Side-chain swaps in a minibinder against a squalene cyclase domain protein

The target was a squalene cyclase C-terminal domain-containing protein from the DPANN group, possibly a single domain of it. The site comprised a largely helical surface with neighbouring loops and strands, and the binder was a helical protein of 90 residues. All structures and effects on binding were computed, and none was tested by experiment.

Target sequence: MDNDVAVQFLLDTQQEDGRWRSYWWTSDVYATAHCVEALSKFECDDHVKKAEQWLAQDDNIPNIPFYLALSIQTVVRNKKYDGIIKSRIEKLLSSQRKDGSWDTRPILQFPLPSNMQPWYDSNRWREDARDQNRIFTTSSCIKALHEFQRS

Starting binder sequence: MDAVDFIRRAAKRFEKDDDFSALFELLQLFQQMIFLVQMAMQAFAKKGDDSEAYEKAQKELSRLQEEAAELLAAAAKALRDRVIRKLRRH

Predicted structure:
Amino acid sequence: MDNDVAVQFLLDTQQEDGRWRSYWWTSDVYATAHCVEALSKFECDDHVKKAEQWLAQDDNIPNIPFYLALSIQTVVRNKKYDGIIKSRIEKLLSSQRKDGSWDTRPILQFPLPSNMQPWYDSNRWREDARDQNRIFTTSSCIKALHEFQRS
Amino acid sequence: MDAVDFIRRAAKRFEKDDDFSALFELLQLFQQMIFLVQMAMQAFAKKGDDSEAYEKAQKELSRLQEEAAELLAAAAKALRDRVIRKLRRH
């Protein structure tokens, strides 16, 4: 019963191109990837397919390790996108630092409450983003590589 | 056993047993722990009643983050070669 209400909310807020909008994250990849993961536990195949199609388009994925990794994690088991996933894995490997980590970019944003379409361009916000020592970014990249290796 | 020892034991298990599942569980727990510590520190800062405890918590959080980052980077290096081999398969 509670799951039906939450699922219906996700179905009602999906955009026509298949994405979900992120409010506190600098890309809709975040919301879209996590909504796909949540909906995959239910019989919502048409909505999941639309979101996977949106995630498979390179123009929708910032060339930022965190978001590349989220896109890989979400669609890696769909063999239809195997070529795109291999390309994104190669981008992750080529951007990996010598110590094994990945550089982080601003991934959080704190829009004004009245801002309907938040955007990100404040340096002070990034200092408070809590991706210190690249932990969020590197852990997401590890998960993407692991899911790819075992797929 | 402190958090650093727990993380080091998980990393040794990953290296010895090639068990990425344990590494992912560790990463998830570590992210949750960092989030909870950050929430607690925000509550302390809002009350303003113990700046020494706040500074000590910040120092411990920074140390834990540095150790986790080193372990994550080492795990990523170990995983890299396997991923490259899979990419080279036709």
């Amino acid at each position: 019963m509670d799951n039906d209400v939450a699922v219906q909310f996700l179905l009602d807020t999906q955009q026509e191109d298949g994405r979900w909008r992120s409010y506190w994250w600098t890309s809709d990849v975040y919301a879209t990837a996590h909504c796909v993961e949540a909906l995959s536990k239910f019989e919502c195949d048409d909505h999941v397919k639309k979101a996977e199609q949106w995630l498979a388009q390179d123009d929708n994925i910032p060339n930022i390790p965190f978001y590349l990794a989220l896109s890989i994690q979400t669609v890696v088991r769909n063999k239809k996108y195997d070529g795109i996933i291999k390309s994104r894995i190669e981008k992750l490997l080529s951007s990996q630092r010598k110590d094994g980590s990945w550089d982080t970019r601003p991934i959080l944003q704190f829009p004004l409450p009245s801002n309907m379409q938040p955007w990100y361009d404040s340096n002070r916000w990034r200092e408070d983003a809590r991706d210190q020592n690249r932990i969020f970014t590197t852990s997401s990249c590890i998960k993407a590589l692991h899911e790819f290796q075992r797929s | 056993m402190d958090a650093v020892d727990f993380i080091r034991r998980a990393a040794k298990r990953f290296e010895k047993d090639d068990d990425f599942s344990a590494l992912f569980e560790l990463l998830q727990l570590f992210q949750q722990m960092i989030f909870l510590v950050q929430m607690a520190m925000q509550a302390f800062a809002k009350k303003g009643d113990d700046s020494e405890a706040y500074e000590k918590a910040q120092k411990e959080l920074s140390r834990l983050q540095e150790e986790a980052a080193e372990l994550l980077a080492a795990a990523a290096k170990a995983l890299r070669d396997r991923v490259i081999r899979k990419l080279r398969r036709h």

Each mutant was made from, and compared with, the best design so far, initially the starting binder. Target residues are labelled as such; all others are the binder's.

1. L79M and V83I altered helix 3, where L79 packed on target I142, L145 and H146, and V83 on target L93, L145 and F148. With both in place, the binder was predicted to bind about as before, and neither was kept. M79 lost target I142, while I83 added target Q149. This mostly hydrophobic patch apparently accommodated modestly different nonpolar shapes.

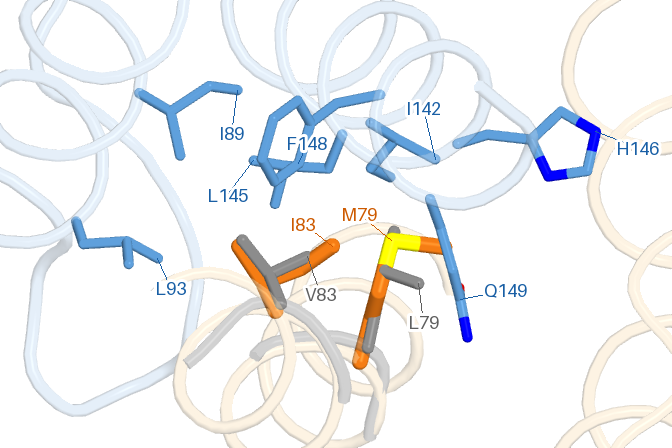
L79M and V83I near target L93, I142, L145 and F148, with old side chains gray, new ones orange and target residues blue. Here and below, any dashes link polar atoms that lie close in one sampled model; the text counts only contacts that most of the models share.

2. L72K and I84P also lay in helix 3. L72 rested on target I135, S139 and I142, while I84 grazed target L93. The pair worsened predicted binding sharply and was discarded. No reliable binding pose emerged. A charge between two target isoleucines would probably be costly, and proline can break a helix, so either swap could have been responsible.

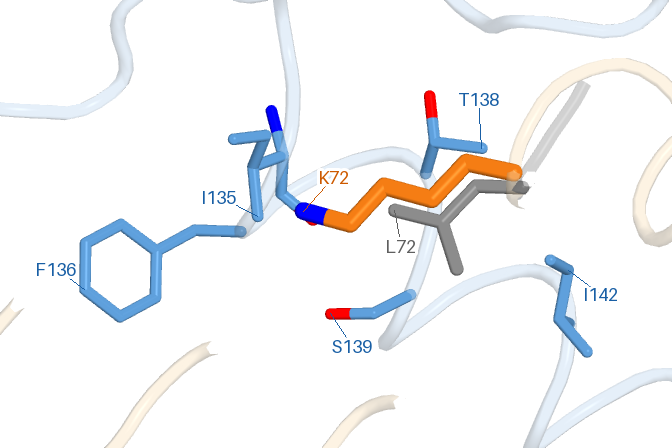
L72K, overlaid on the earlier pose, near target I135, S139 and I142.

3. F20I replaced a helix 2 ring lying on target H146, and V83H replaced the valine against target L93, L145 and F148. Together they made for a much worse binder in the prediction and were dropped. The mutant could not be placed on the target with confidence. A bulky, polar histidine plausibly suited that hydrophobic patch poorly, though F20I may have contributed.

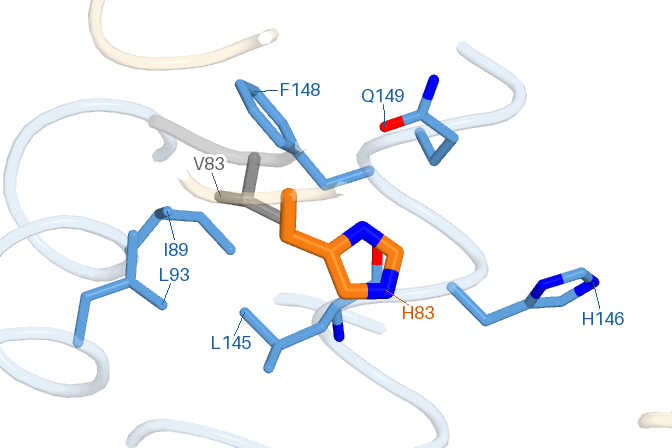
V83H near target L93, L145 and F148.

4. A69E and A73L enlarged two helix 3 alanines, which lightly touched target N133 and I135, and target D99, G100 and S101, respectively. Once they were introduced, modelled binding stayed about the same, and neither was retained. E69 found no stable partner, whereas L73 packed on the target D99–S101 loop. That polar loop probably offered leucine little hydrophobic surface to bury.

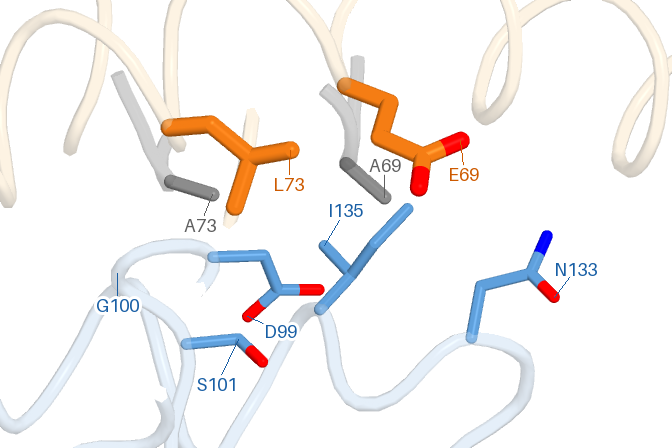
A69E and A73L near target D99, G100, S101, N133 and I135.

5. F24H and Q32F changed helix 2, where F24 packed on target I142, K143 and H146, and Q32 had no lasting contact. The pair improved predicted binding greatly, and this mutant became the best design so far. H24 hydrogen-bonded to target S139 and packed on target S140 and K143. F32 reached target W24, W25 and L108, and D18 gained a salt bridge to target R150. Each ring seemed to match its surroundings, polar for histidine and aromatic for phenylalanine, but their contributions were not separated.

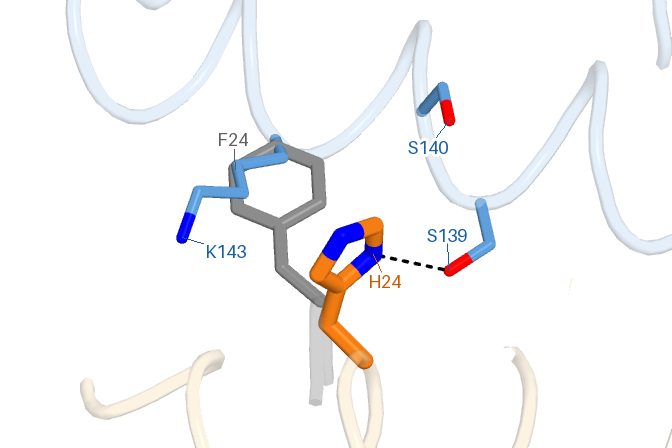
F24H near target S139, S140 and K143, with the old binder overlaid on the new pose.

6. E15N changed a helix 1 residue with no steady target contact, and F35V shrank a helix 2 residue packed on target L108, Q109 and A129. The result was a much worse predicted binder, which was set aside. N15 remained unengaged, V35 touched target L108 and F110, and Q31 lost its hydrogen bond to target D131. Valine may have covered this strand less well and is a poor helix former, but E15N could also have mattered.

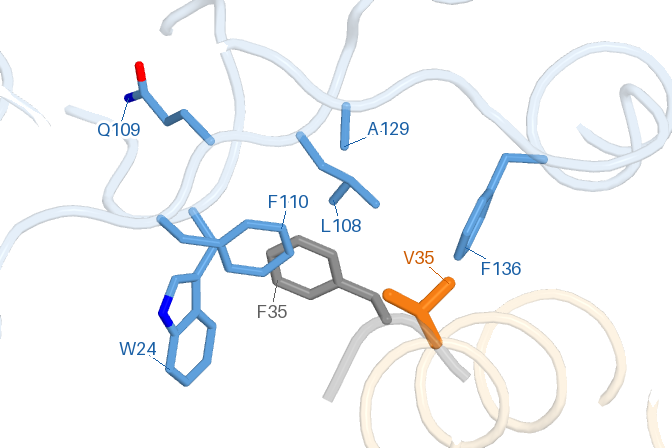
F35V near target L108, Q109, F110 and A129.

7. F20V and L27A trimmed helix 2, where F20 now lay on target S139, I142 and K143, and L27 on target I135. With these swaps, the binder was predicted to bind more tightly, and it became the best design so far. V20 packed on target K143 and H146, and A27 barely reached the target. H24 lost its hydrogen bond to target S139, but Q28 bonded to that serine and the target F136 backbone, and F30 met target I135. Less bulk may have let the helix settle differently.

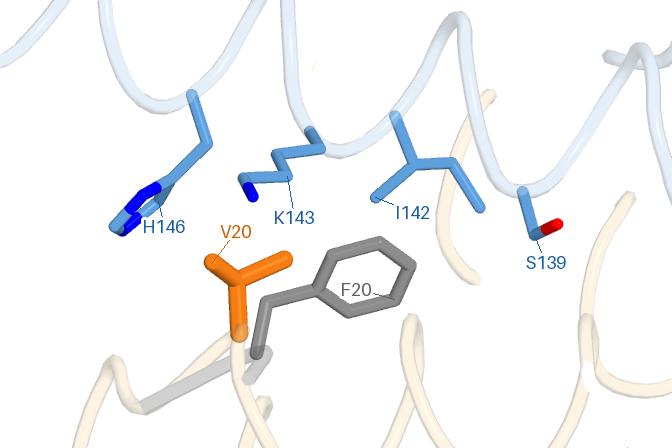
F20V near target S139, I142, K143 and H146.

8. D18H replaced a loop aspartate that hydrogen-bonded to target H146 and formed a salt bridge with target R150. A27L restored leucine where alanine skimmed target I135 and S139. The combination strongly worsened computed binding and was not kept. H18 held no steady contact, L27 only brushed target S139, and Q28 lost both hydrogen bonds. Removing the negative charge beside target R150 was a likely cost, perhaps compounded by renewed bulk at position 27.

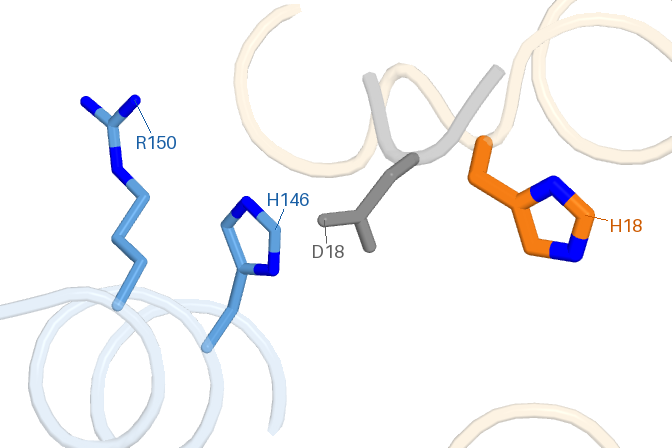
D18H near target H146 and R150.

9. E15N, again at the unengaged helix 1 position, was paired with E66K in helix 3, where E66 grazed target N133. They made for a far worse binder in the model and were dropped. Neither new residue gained a contact, while F14 and D18 lost interactions with target H146. Contacts at the swapped positions did not explain the decline; removing two negative charges may have acted indirectly.

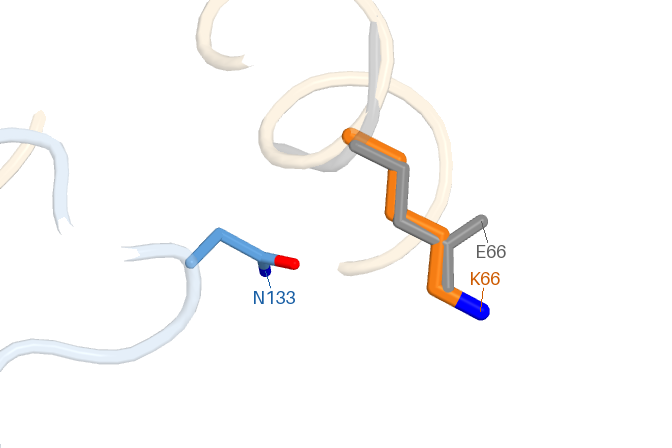
E66K near target N133.

10. Q31F and I34Q lay in helix 2. Q31 hydrogen-bonded to target D131 and the target Q132 backbone and packed on target I135 and F136; I34 had no regular partner. With both swaps present, predicted binding was essentially unchanged, and the best design so far stood. F31 packed on target I107, L108, D131 and F136, and Q34 just reached target Q132. H24 regained its bond to target S139 as Q28 lost both of its own. New packing may have offset the lost polar contacts.

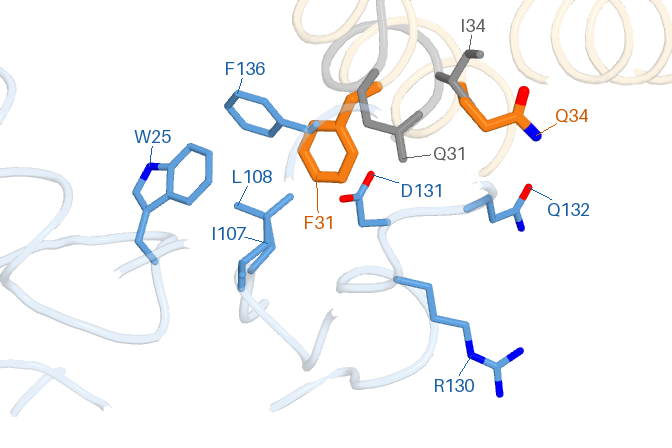
Q31F and I34Q near target I107, L108, D131, Q132 and F136.

11. L79I altered the helix 3 leucine on target I142, L145 and H146, and R89M changed a loop residue without steady target contact. The pair weakened predicted binding considerably and was discarded. I79 lost target I142, and M89 stayed unengaged. Because M79 had lost the same contact in mutant 1 without evident cost, branching near the helix backbone, or R89M, was a likelier cause.

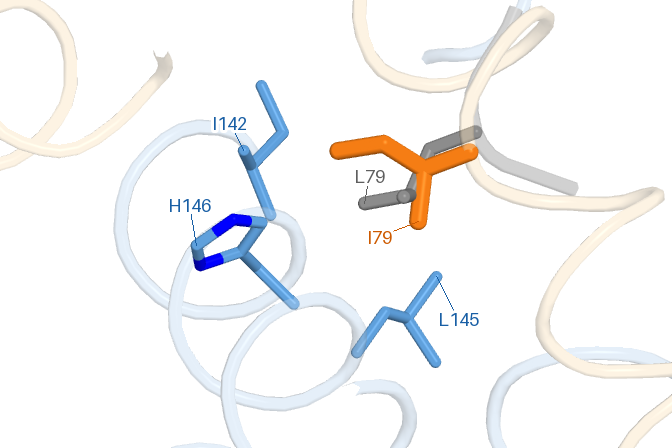
L79I near target I142, L145 and H146.

12. F14L and F30H replaced phenylalanines in helices 1 and 2 that rested on target H146 and I135, respectively. They made for a much poorer predicted binder and were not retained. Neither replacement kept a stable contact, and D18 also let go of target H146. Leucine may have lacked the reach, and histidine the hydrophobicity, of the original rings.

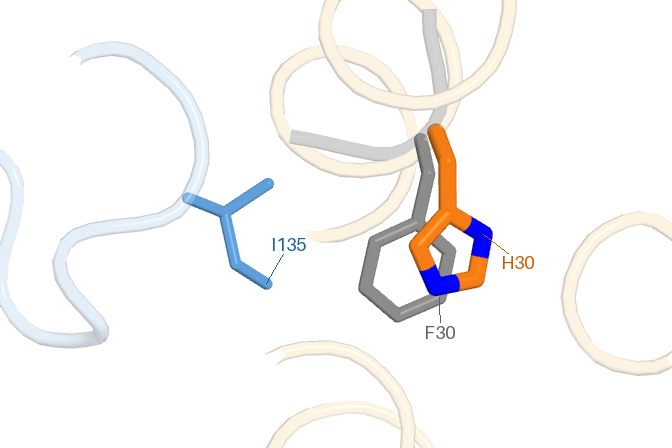
F30H near target I135.

13. Q31H replaced the glutamine bonded to target D131 and Q132, and A73N replaced an alanine now packed on target D99. Once both were made, the binder was predicted to bind far more loosely, and the mutant was dropped. H31 packed on target W25, L108 and F136 without those hydrogen bonds, N73 touched target S101, and the D18 salt bridge disappeared. Histidine perhaps compensated less well than phenylalanine had, although asparagine could also have weakened helix 3.

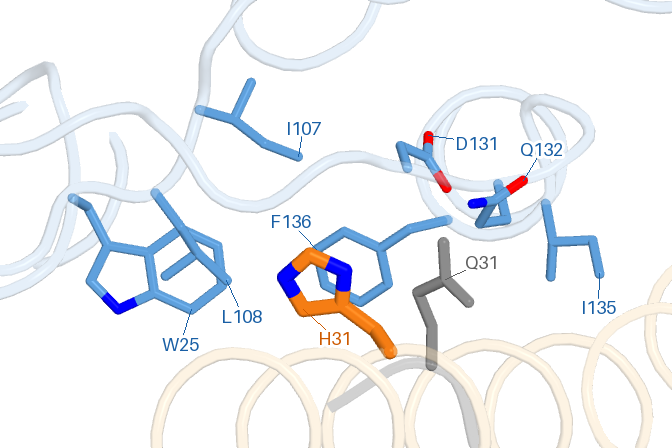
Q31H near target W25, L108, D131, Q132 and F136.

14. Q28D changed the helix 2 glutamine bonded to target S139 and the target F136 backbone, and E66D shortened the glutamate at the edge of target N133. The pair worsened modelled binding markedly and was not kept. D28 formed a salt bridge with target K143, and D66 hydrogen-bonded to target N133, but F14 and D18 lost interactions with target H146. The new bonds apparently did not make up for these losses, or for aspartate's poor fit in helices.

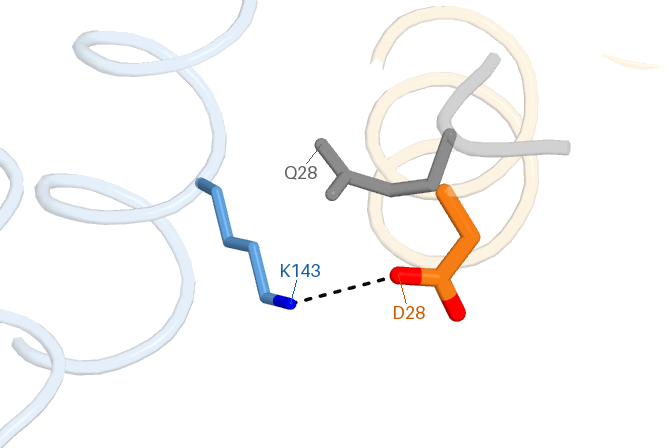
Q28D near target K143, with the old binder overlaid on the new pose.

15. D18K reversed the charge of the residue holding target H146 and R150, and Q28E acidified the glutamine on target F136 and S139. The outcome was a far worse predicted binder, which was discarded. The pose shifted, K18 had no stable contact, and E28 merely grazed target K143. Lysine was probably repelled by target R150, and glutamate, like aspartate, lacked the amide that can donate a hydrogen bond to a backbone carbonyl.

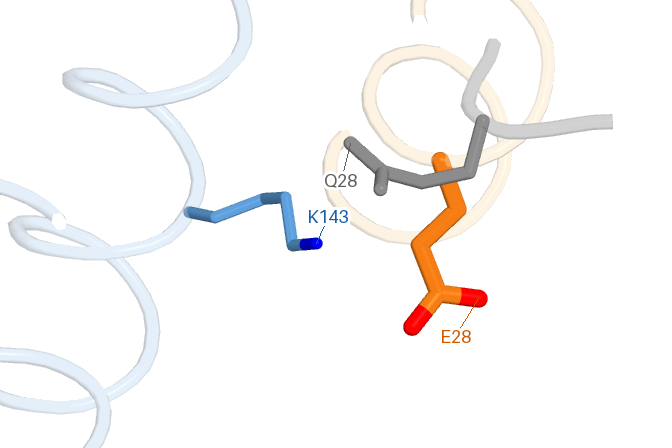
Q28E near target K143, with the old binder overlaid on the new pose.

16. F30L and K46E lay in helix 2, where F30 packed on target I135 and K46 sat close to the like-charged target R126. With these in place, the binder was expected to bind more loosely, and neither was retained. L30 hardly touched target I135, and E46 formed no salt bridge. Any relief of repulsion was perhaps outweighed by the weaker packing.

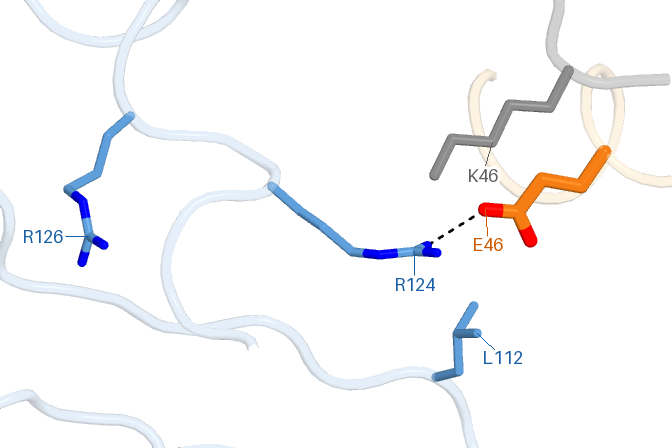
K46E near target L112, R124 and R126.

17. F32Q removed the ring on target W24, W25 and F136, and V83P replaced the valine on target L93, L145 and F148. Together they worsened predicted binding severely and were dropped. The pose moved, and Q32 had no steady contact, although P83 kept valine's partners. Lost aromatic packing and a proline-strained helix 3 were both plausible causes.

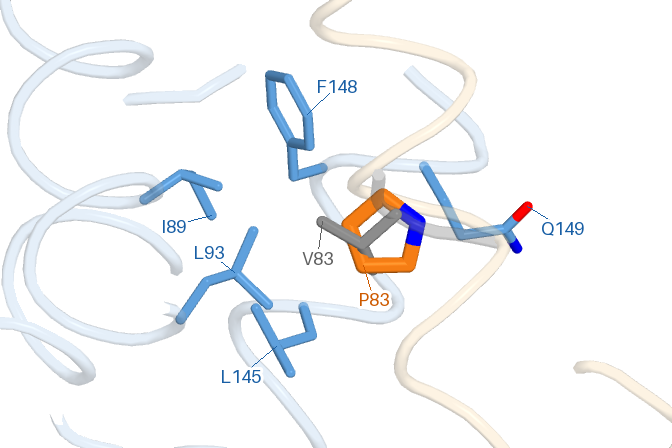
V83P near target L93, L145 and F148.

The best design overall was mutant 7, carrying F20V, F24H, L27A and Q32F. Its interface was modelled with confidence, and it was predicted to bind far better than the starting binder.

Final binder sequence: MDAVDFIRRAAKRFEKDDDVSALHELAQLFQFMIFLVQMAMQAFAKKGDDSEAYEKAQKELSRLQEEAAELLAAAAKALRDRVIRKLRRH

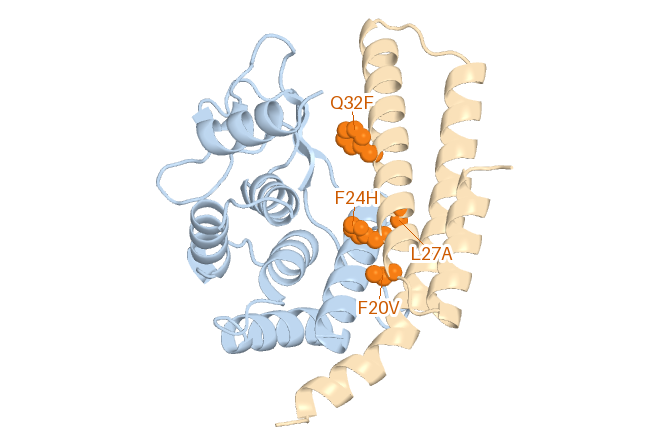
The final complex, with the target pale blue, the binder pale orange and side chains differing from the start as orange spheres.

Since swaps came in pairs, preferences at single positions remained inferences. The predictions favored a nonpolar helix 3 face, with leucines at 72 and 79 and valine or isoleucine at 83, covering target L93, I135, I142, L145 and F148. On helix 2 they favored phenylalanines at 30, 32 and 35, against target I135, the target W24–W25 pair and target L108, respectively, with smaller residues at 20 and 27. The preferred polar partners were H24 and a neutral Q28 near target S139, and D18 at target H146 and R150, with F14 alongside. Position 31 accepted glutamine or phenylalanine. The predictions argued against helical prolines, polar or charged residues on the nonpolar face, acids at 28, and loss of the negative charge at 18.